# Reading an antibody interface on HxlR

The starting design is an antibody Fv modelled against HxlR, a putative HTH-type transcriptional activator from Streptococcus sobrinus.

Target: MVENSCPVKLTLSLISSKWKVLIIHELLSGKKRYGQLERTLSPITKKVLSENLRELETGSLIGRTVYPTKPVKVEYYLTDLGFSLEPILNAMSDWGEAYKRINEG

Starting design: VH: EVQLVESGGGLVQPGGSLRLSCAASGFTLDDYIMHWVRQAPGKGLEWVARIMPVFGSTRYADSVKGRFTISADTSKNTAYLQMNSLRAEDTAVYYCARSKLLPTVPGSTFEYWGQGTLVTVSS VL: DIQMTQSPSSLSASVGDRVTITCRASQDFSINGINALAWYQQKPGKAPKLLIYWADKLQSGVPSRFSGSGSGTDFTLTISSLQPEDFATYYCQQGQELPYTFGQGTKVEIK

The two are predicted to dock like this:
């Protein structure tokens, strides 16, 4: 049960979609174009990807960089707040790797 | 009154190490983002690193990744920059600076700066 | 990385003159309608001092002759009536996308 004061529930409300976590993780390595995210996160649909990007942007976890080129180039990147989630994602990754290793051996 | 006081600068040989300190007063480090920004003699400003102590989150400029480590000791209200494998290009005045941690408004502007500490990397 | 280009690199002006300095970003970096664009003043041997934040907000304690404007990729710092104490180098800085980057500086000389 999660009450109004539960910090874990607050964190989950920002990143609880599997796609949000995966997008943030992908952007830890640098900016990506929409098509790069779509290919890496296959089989995500364009609708689902766009919705998750919009929600992350509204929550100030990602931003968009618009280049004045022809055609226009748009890249997504983690805001500084978005990067602050890296220790959590690293802990999740470390735990998952350990779990996988134990199950294999 | 907000104050930032850097210390630990000096002359060091290439390949050497140095640890800078930024003692903060008038605020609690946990509530802010702490940065190091450097300025080579006669040159402009270059952001080096930042730490969000509350989140244990660090980020670095590419020019210093793998060589510099930013840290904070909240019990001493002090931020640090451990500089290893120093090069002549690292010669600069090093400033610590504070920016607000604002979850609803992204972006950092450096509202308070220390007076800087000079690091000279020379044979 | 977002490159910040200032113009001019130096200028000379008389006390009382209106001075403008421009800063151009290589990309539009606004998030939720906000540009984290700052202007700093630096005098020789001193630390930079924040003048303007979020492109057009005046920092507390800064004289009202300083103002900022612009959005997207083009930003301007204006000093409406230059004073002798405004001799300094001015820097713009974007704080939206890591790594944070500064313009190369504009040296203002009073003559």
């Amino acid at each position: 049960m999660v009450e109004n004061s539960c910090p874990v529930k607050l964190t989950l409300s920002l990143i609880s979609s599997k796609w949000k976590v995966l997008i943030i993780h992908e952007l830890l390595s640098g900016k990506k174009r929409y098509g790069q995210l779509e290919r890496t996160l296959s089989p995500i649909t364009k609708k689902v990807l766009s919705e998750n990007l919009r929600e992350l942007e509204t929550g100030s976890l990602i931003g968009r960089t618009v280049y004045p080129t022809k055609p226009v180039k748009v890249e997504y990147y983690l805001t500084d707040l978005g990067f602050s989630l890296e220790p959590i994602l690293n802990a999740m990754s470390d735990w998952g790797e350990a779990y996988k290793r134990i199950n294999e051996g | 009154e907000v104050q930032l006081v850097e210390s630990g600068g000096g002359l060091v040989q290439p390949g050497g190490s140095l640890r800078l300190s930024c003692a903060a007063s008038g605020f609690t480090l946990d509530d802010y983002i702490m940065h190091w920004v450097r300025q080579a003699p006669g040159k402009g400003l270059e952001w080096v690193a930042r730490i969000m102590p509350v989140f244990g989150s660090t980020r670095y400029a590419d020019s210093v990744k793998g060589r510099f480590t930013i840290s904070a000791d909240t019990s001493k209200n002090t931020a640090y920059l451990q500089m290893n494998s120093l090069r002549a290009e690292d010669t600069a005045v090093y400033y610590c600076a504070r920016s607000k941690l604002l979850p609803t408004v992204p972006g950092s502007t450096f509202e308070y700066w220390g007076q800087g500490t000079l690091v000279t990397v020379s044979s | 990385d977002i490159q910040m280009t200032q113009s001019p690199s130096s200028l000379s002006a008389s006390v009382g003159d209106r001075v403008t300095i421009t800063c151009r970003a290589s990309q539009d970096f606004s998030i939720n309608g906000i540009n984290a664009l700052a202007w700093y003043q630096q005098k020789p041997g001193k630390a930079p001092k924040l003048l303007i934040y979020w492109a057009d907000k005046l920092q507390s304690g800064v004289p009202s002759r300083f103002s900022g404007s612009g959005s997207g990729t083009d930003f301007t710092l204006t000093i409406s009536s230059l004073q002798p104490e405004d001799f300094a180098t001015y820097y713009c800085q974007q704080g939206q996308e890591l790594p944070y980057t500064f313009g190369q500086g504009t040296k203002v000389e009073i003559k």

Binder residues carry H: (heavy) or L: (light) and are numbered sequentially along each chain; unprefixed residues are the target's. CDR-H2 lies against the helix bearing D80, F83 and S84. CDR-L1 reaches S60 and the strand residues T65, Y67 and Y77, while CDR-L3 spans strands and helix.

Every structure and outcome here comes from computer prediction, without lab measurement. Each design is built on, and compared with, the best design so far.

## Design 1: H:S108K

Q: H:S108, in CDR-H3, grazes D80. Is H:S108K a good or bad idea for binding?

A: A bad idea; predicted binding drops. No reliable pose emerges. Lysine could complement D80's charge, but may crowd a spot that H:R50 already serves.

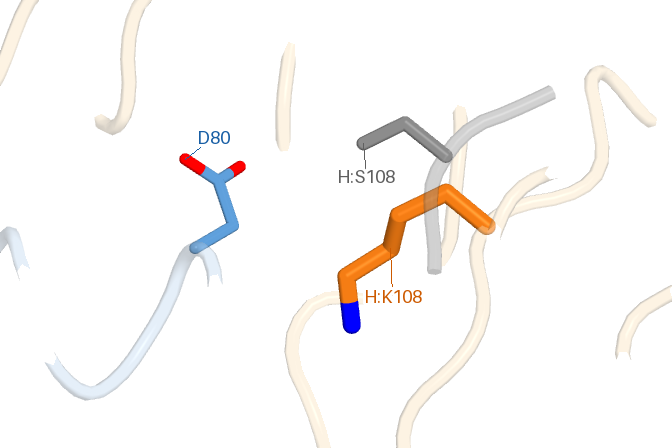
H:S108K beside D80, with the old side chain gray, the new one orange and target residues blue. Here and below, any dashes link polar atoms that lie close in one sampled model; some don't hold up in repeat predictions, and the text doesn't count them.

## Design 2: H:G56L + H:R59I

Q: In CDR-H2, H:G56 brushes P87, while H:R59 packs on F83 and forms a salt bridge with E86. Is H:G56L + H:R59I worse at binding?

A: No, it is predicted to be equivalent and is not kept. H:L56 still only brushes P87. H:I59 retains the F83 contact without the salt bridge, suggesting that nonpolar packing can suffice here.

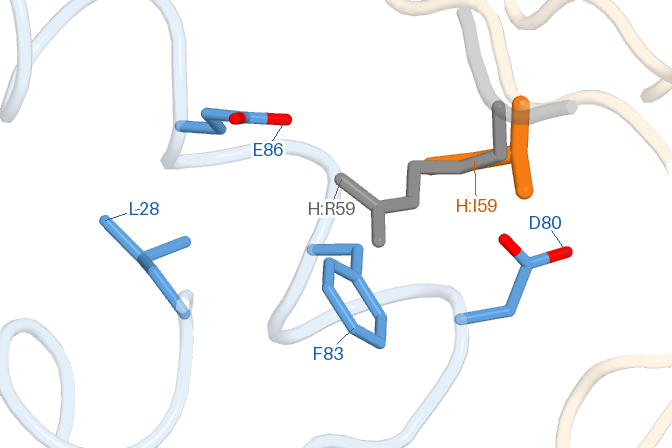
H:R59I with D80, F83 and E86.

## Design 3: L:Q27Y + L:E97Y

Q: L:Q27, in CDR-L1, rests on T65 and Y67. L:E97, in CDR-L3, packs on K31 and Y77, pairs with K31's charge and hydrogen-bonds to T65. Is L:Q27Y + L:E97Y predicted to be an improvement?

A: No, a step backward, with no dependable pose. Two large rings may crowd the strands, though neither can be blamed individually.

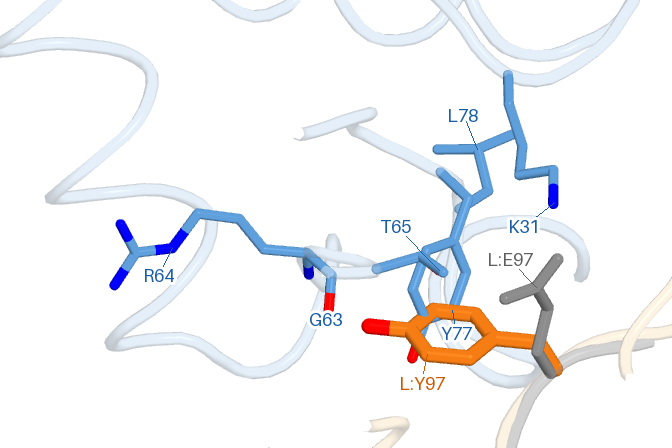
L:E97Y, laid onto the earlier design's pose, with K31, T65 and Y77.

## Design 4: H:G56V + L:N32K

Q: H:G56 lightly touches P87, and L:N32, in CDR-L1, hydrogen-bonds to S60. Does binding rise after H:G56V + L:N32K?

A: Yes, it is predicted to rise, and both mutations carry forward. L:K32 keeps the S60 bond, packs on T58 and hydrogen-bonds to its backbone. H:V56 adds no firm contact. Lysine's longer reach is the likelier explanation, but the pair is not separated.

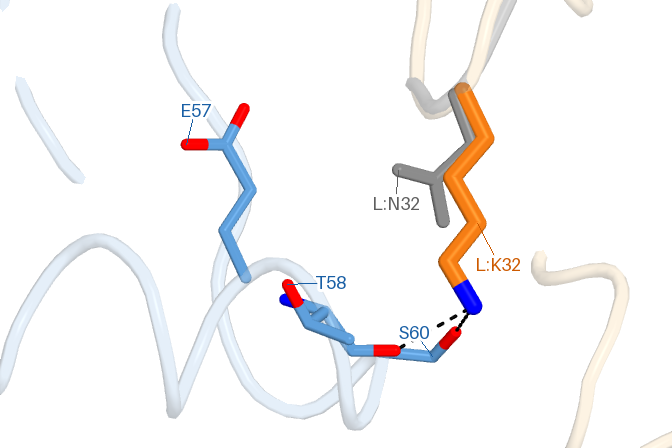
L:N32K with E57, T58 and S60.

## Design 5: H:S57T + L:Y100N

Q: H:S57, in CDR-H2, sits against S84, and L:Y100, in CDR-L3, hydrogen-bonds to D80. Would H:S57T + L:Y100N hurt the binder's grip?

A: Yes, predicted binding weakens greatly, and the pose becomes uncertain. Asparagine is probably too short to replace tyrosine's hydroxyl at D80, and threonine's extra methyl may crowd S84.

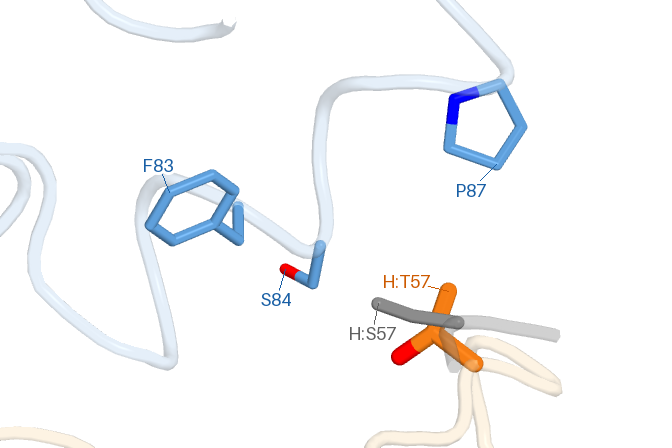
H:S57T with F83, S84 and P87.

## Design 6: H:P103E + L:Q27L

Q: H:P103, in CDR-H3, skims G59, S60 and L81, while L:Q27 now packs only on Y67. Is H:P103E + L:Q27L a good or bad idea?

A: A good idea; predicted affinity rises, and both mutations stay. L:L27 covers T65 and Y67, whereas H:E103 has no stable contact. Nonpolar packing on the strand plausibly drives the gain, even though L:D28 loses its backbone hydrogen bond with V66.

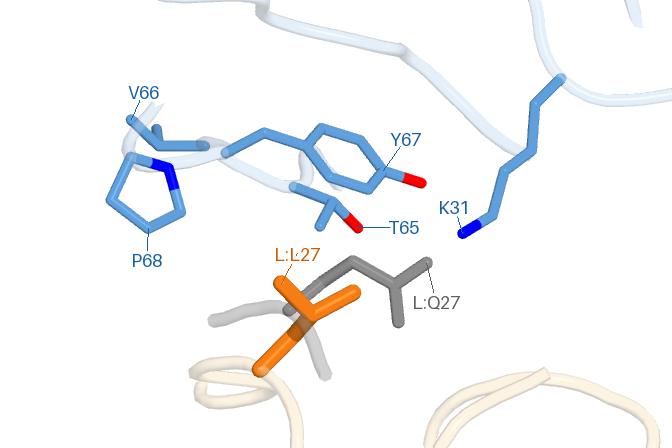
L:Q27L with T65, V66 and Y67.

## Design 7: L:F29T + L:Y100V

Q: L:F29, in CDR-L1, just reaches Y77, and L:Y100 hydrogen-bonds to D80. Is L:F29T + L:Y100V worse at binding?

A: Yes, it is predicted to be far worse, with no trustworthy pose. Valine's side chain cannot hydrogen-bond to D80. A second large loss involving L:Y100 suggests that tyrosine matters, although both designs carry another mutation.

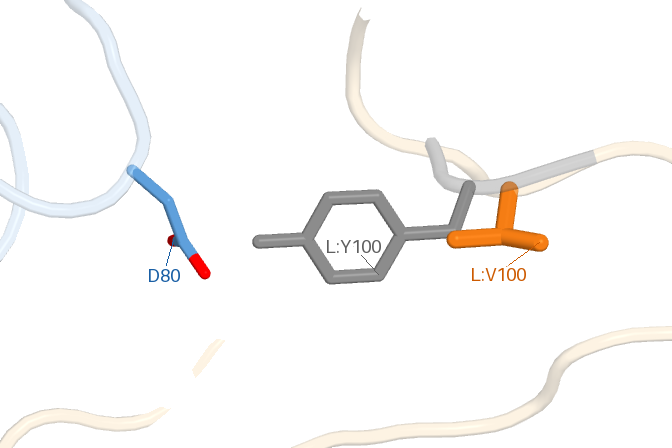
L:Y100V beside D80.

## Design 8: H:R59L + L:E97I

Q: H:R59 meets F83 and forms a salt bridge with E86. L:E97 forms another with K31, hydrogen-bonds to T65 and rests on Y77. Is H:R59L + L:E97I predicted to improve on the best design so far?

A: Yes, an improvement, and both are kept. H:L59 packs on F83 and L:I97 on Y77. Both salt bridges and the T65 bond disappear, and H:R50 stops packing on D80 while keeping their salt bridge. Covering aromatic rings with aliphatic side chains may be worth more than charge pairs that compete with water.

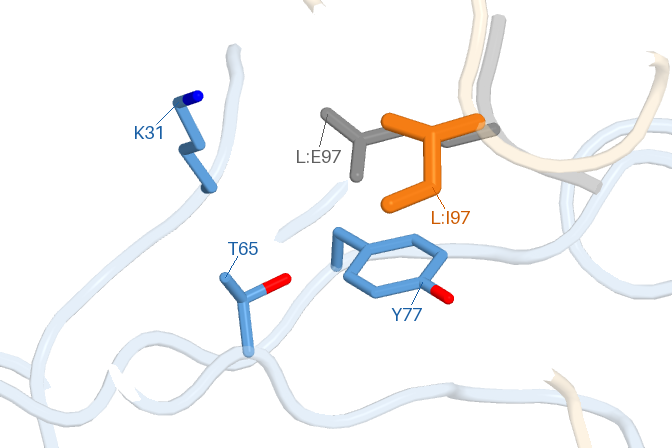
L:E97I with K31, T65 and Y77.

## Design 9: H:F55D

Q: H:F55, in CDR-H2, lies against S84. Does binding rise after H:F55D?

A: No, predicted binding falls steeply, and no reliable pose remains. Aspartate probably gives up a broad packing surface while bringing negative charge toward a helix that already carries D80 and E86.

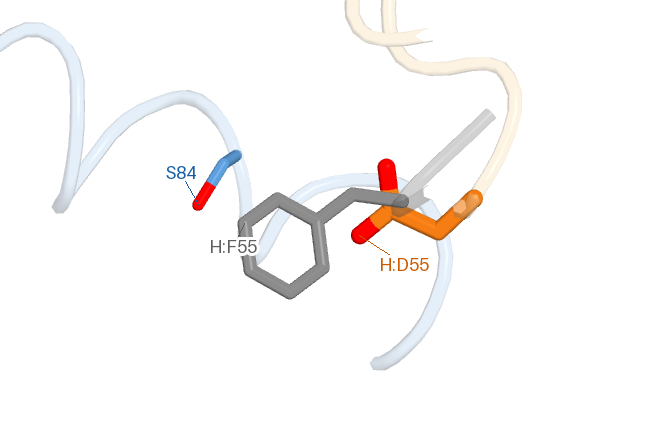
H:F55D, laid onto the earlier design's pose, beside S84.

## Design 10: H:S57E

Q: H:S57 also packs on S84. Would H:S57E hurt the binder's grip?

A: Yes, it is predicted to weaken it greatly, leaving the pose unresolved. Glutamate may be too large, or repelled by E86. Together with the threonine design, this suggests little room beyond serine.

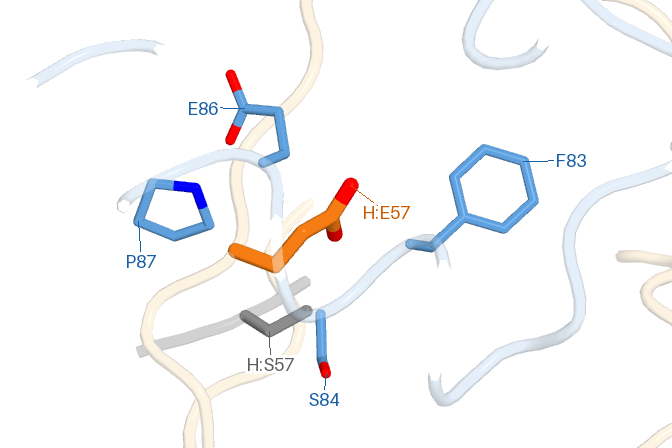
H:S57E with F83, S84, E86 and P87.

## Design 11: H:F55L + L:L27M

Q: H:F55 packs on S84, and L:L27 on T65 and Y67. Is H:F55L + L:L27M a good or bad idea?

A: A bad idea; predicted binding drops. L:M27 keeps both strand contacts, but H:L55 only grazes S84 and P87. Losing the ring is the likelier cause, consistent with the aspartate result.

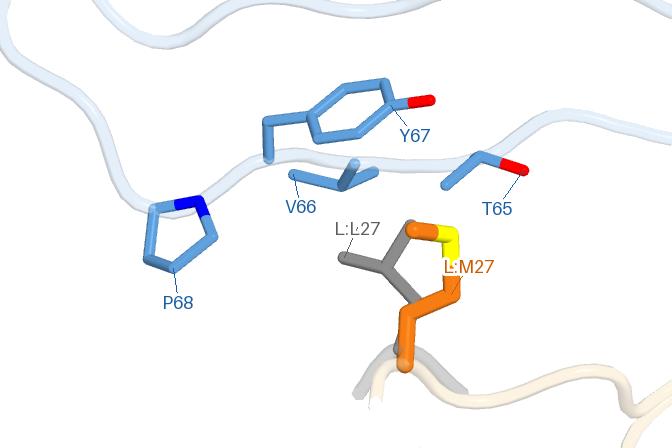
L:L27M with T65, V66 and Y67.

## Design 12: L:L27I + L:L98I

Q: L:L27 covers T65 and Y67, while L:L98, in CDR-L3, covers D80 and F83. Is L:L27I + L:L98I worse at binding?

A: No, predicted binding is equivalent, so the leucines stay. Each isoleucine keeps the same partners, suggesting that nonpolar bulk matters more here than exact branching.

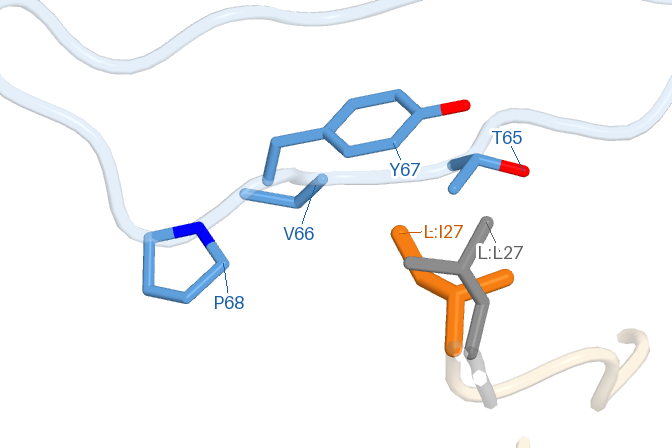
L:L27I with T65, V66 and Y67.

## Design 13: L:L27S + L:I97H

Q: L:L27 rests on T65 and Y67, and L:I97 on Y77. Is L:L27S + L:I97H predicted to be an improvement?

A: No, a step backward. L:S27 reaches only Y67, while L:H97 still meets Y77. Both are more polar and serine is smaller, so either may cover the strands less effectively.

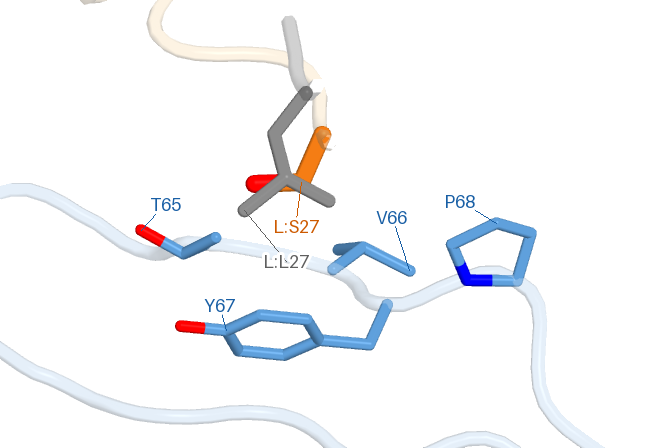
L:L27S with T65, V66 and Y67.

## Design 14: H:R50D + L:I31F

Q: H:R50, in CDR-H2, forms a salt bridge with D80, and L:I31, in CDR-L1, now packs on the loop residue T79. Does binding rise after H:R50D + L:I31F?

A: No, predicted binding falls sharply, with no dependable pose. Reversing the charge opposite D80 probably turns attraction into repulsion, though this design alone cannot clear the phenylalanine.

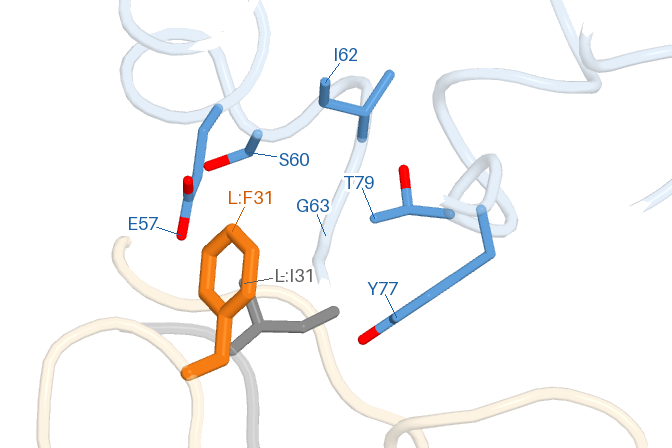
L:I31F with S60, G63, Y77 and T79.

## Design 15: H:E103T

Q: H:E103 has no lasting contact with the target. Would H:E103T hurt the binder's grip?

A: No, it is predicted to improve it, and threonine is kept. H:T103 packs on L81, and the backbone of H:T104 gains a hydrogen bond to S60. A compact, uncharged side chain seems to suit the leucine and let CDR-H3 settle.

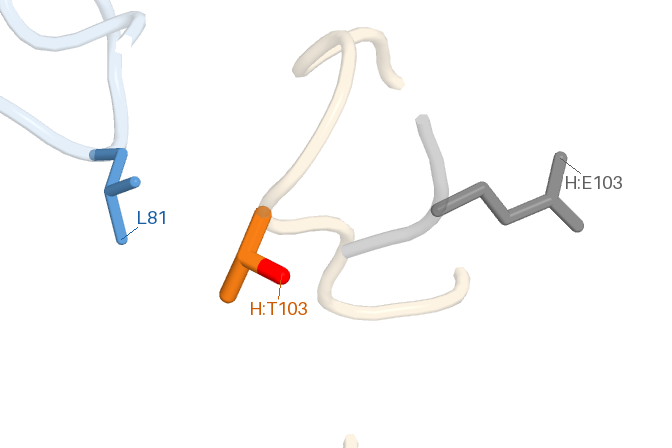
H:E103T beside L81, with the old binder laid onto the new pose.

## Design 16: H:T104G + L:I31F

Q: H:T104 hydrogen-bonds to S60 through its backbone, and L:I31 rests on T79. Is H:T104G + L:I31F a good or bad idea?

A: Neither; predicted binding holds steady, and the pair is not kept. H:G104 preserves the bond, which needs no side chain. L:F31 spreads over S60, G63 and T79 without net benefit. Its tolerance here points to H:R50D as the main cause of the loss in design 14.

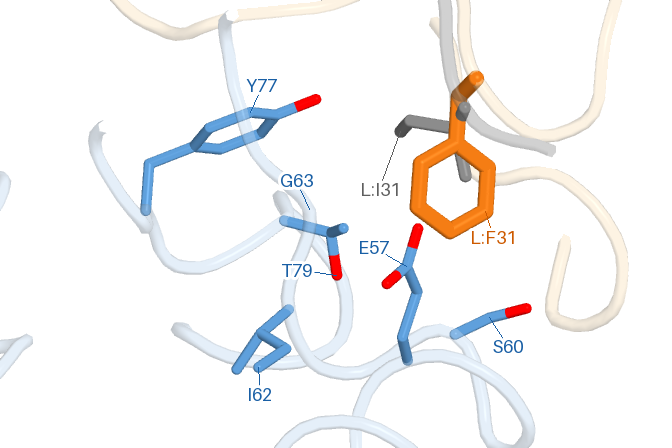
L:I31F with S60, G63, Y77 and T79.

## The resulting design

Design 15 is the best overall, with a confidently modelled interface and far better predicted binding than the start. It carries H:G56V + H:R59L + H:P103T + L:Q27L + L:N32K + L:E97I.

Final design: VH: EVQLVESGGGLVQPGGSLRLSCAASGFTLDDYIMHWVRQAPGKGLEWVARIMPVFVSTLYADSVKGRFTISADTSKNTAYLQMNSLRAEDTAVYYCARSKLLTTVPGSTFEYWGQGTLVTVSS VL: DIQMTQSPSSLSASVGDRVTITCRASLDFSIKGINALAWYQQKPGKAPKLLIYWADKLQSGVPSRFSGSGSGTDFTLTISSLQPEDFATYYCQQGQILPYTFGQGTKVEIK

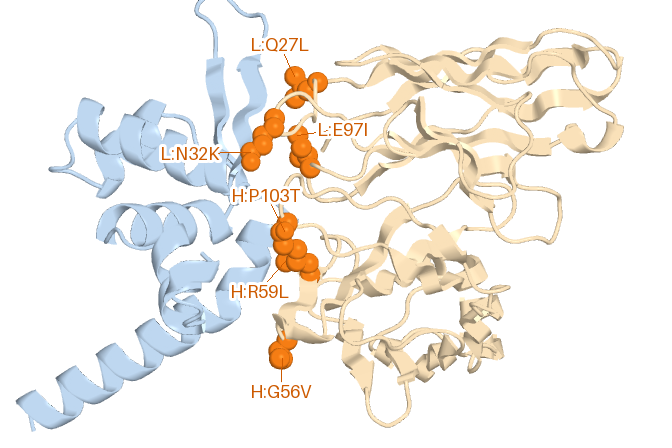
The final complex, with the target pale blue, the binder pale orange and side chains that differ from the start as orange spheres.

## What HxlR wants from a binder

The predictions favor a polar anchor at D80, with arginine at H:50 and tyrosine at L:100. Around S84, they favor an aromatic ring at H:55 and a small serine at H:57, alongside H:M52.

Aliphatic side chains suit the target's aromatic residues: H:59 and L:98 on F83, L:27 on Y67 and T65, and L:97 on Y77. Lysine at L:32 reaches T58 and S60, while threonine at H:103 joins H:P106 against L81. Most of these preferences rest on paired mutations; those at H:55, H:57 and H:103 have single-mutation support.

The predictions discourage acidic residues at H:50, H:55, H:57 and H:103, lysine at H:108, and replacing L:Y100 with a short side chain. Paired tyrosines at L:27 and L:97 also fare poorly, as does serine with histidine there. The salt bridges to K31 and E86 appear expendable, while the one to D80 appears worth protecting.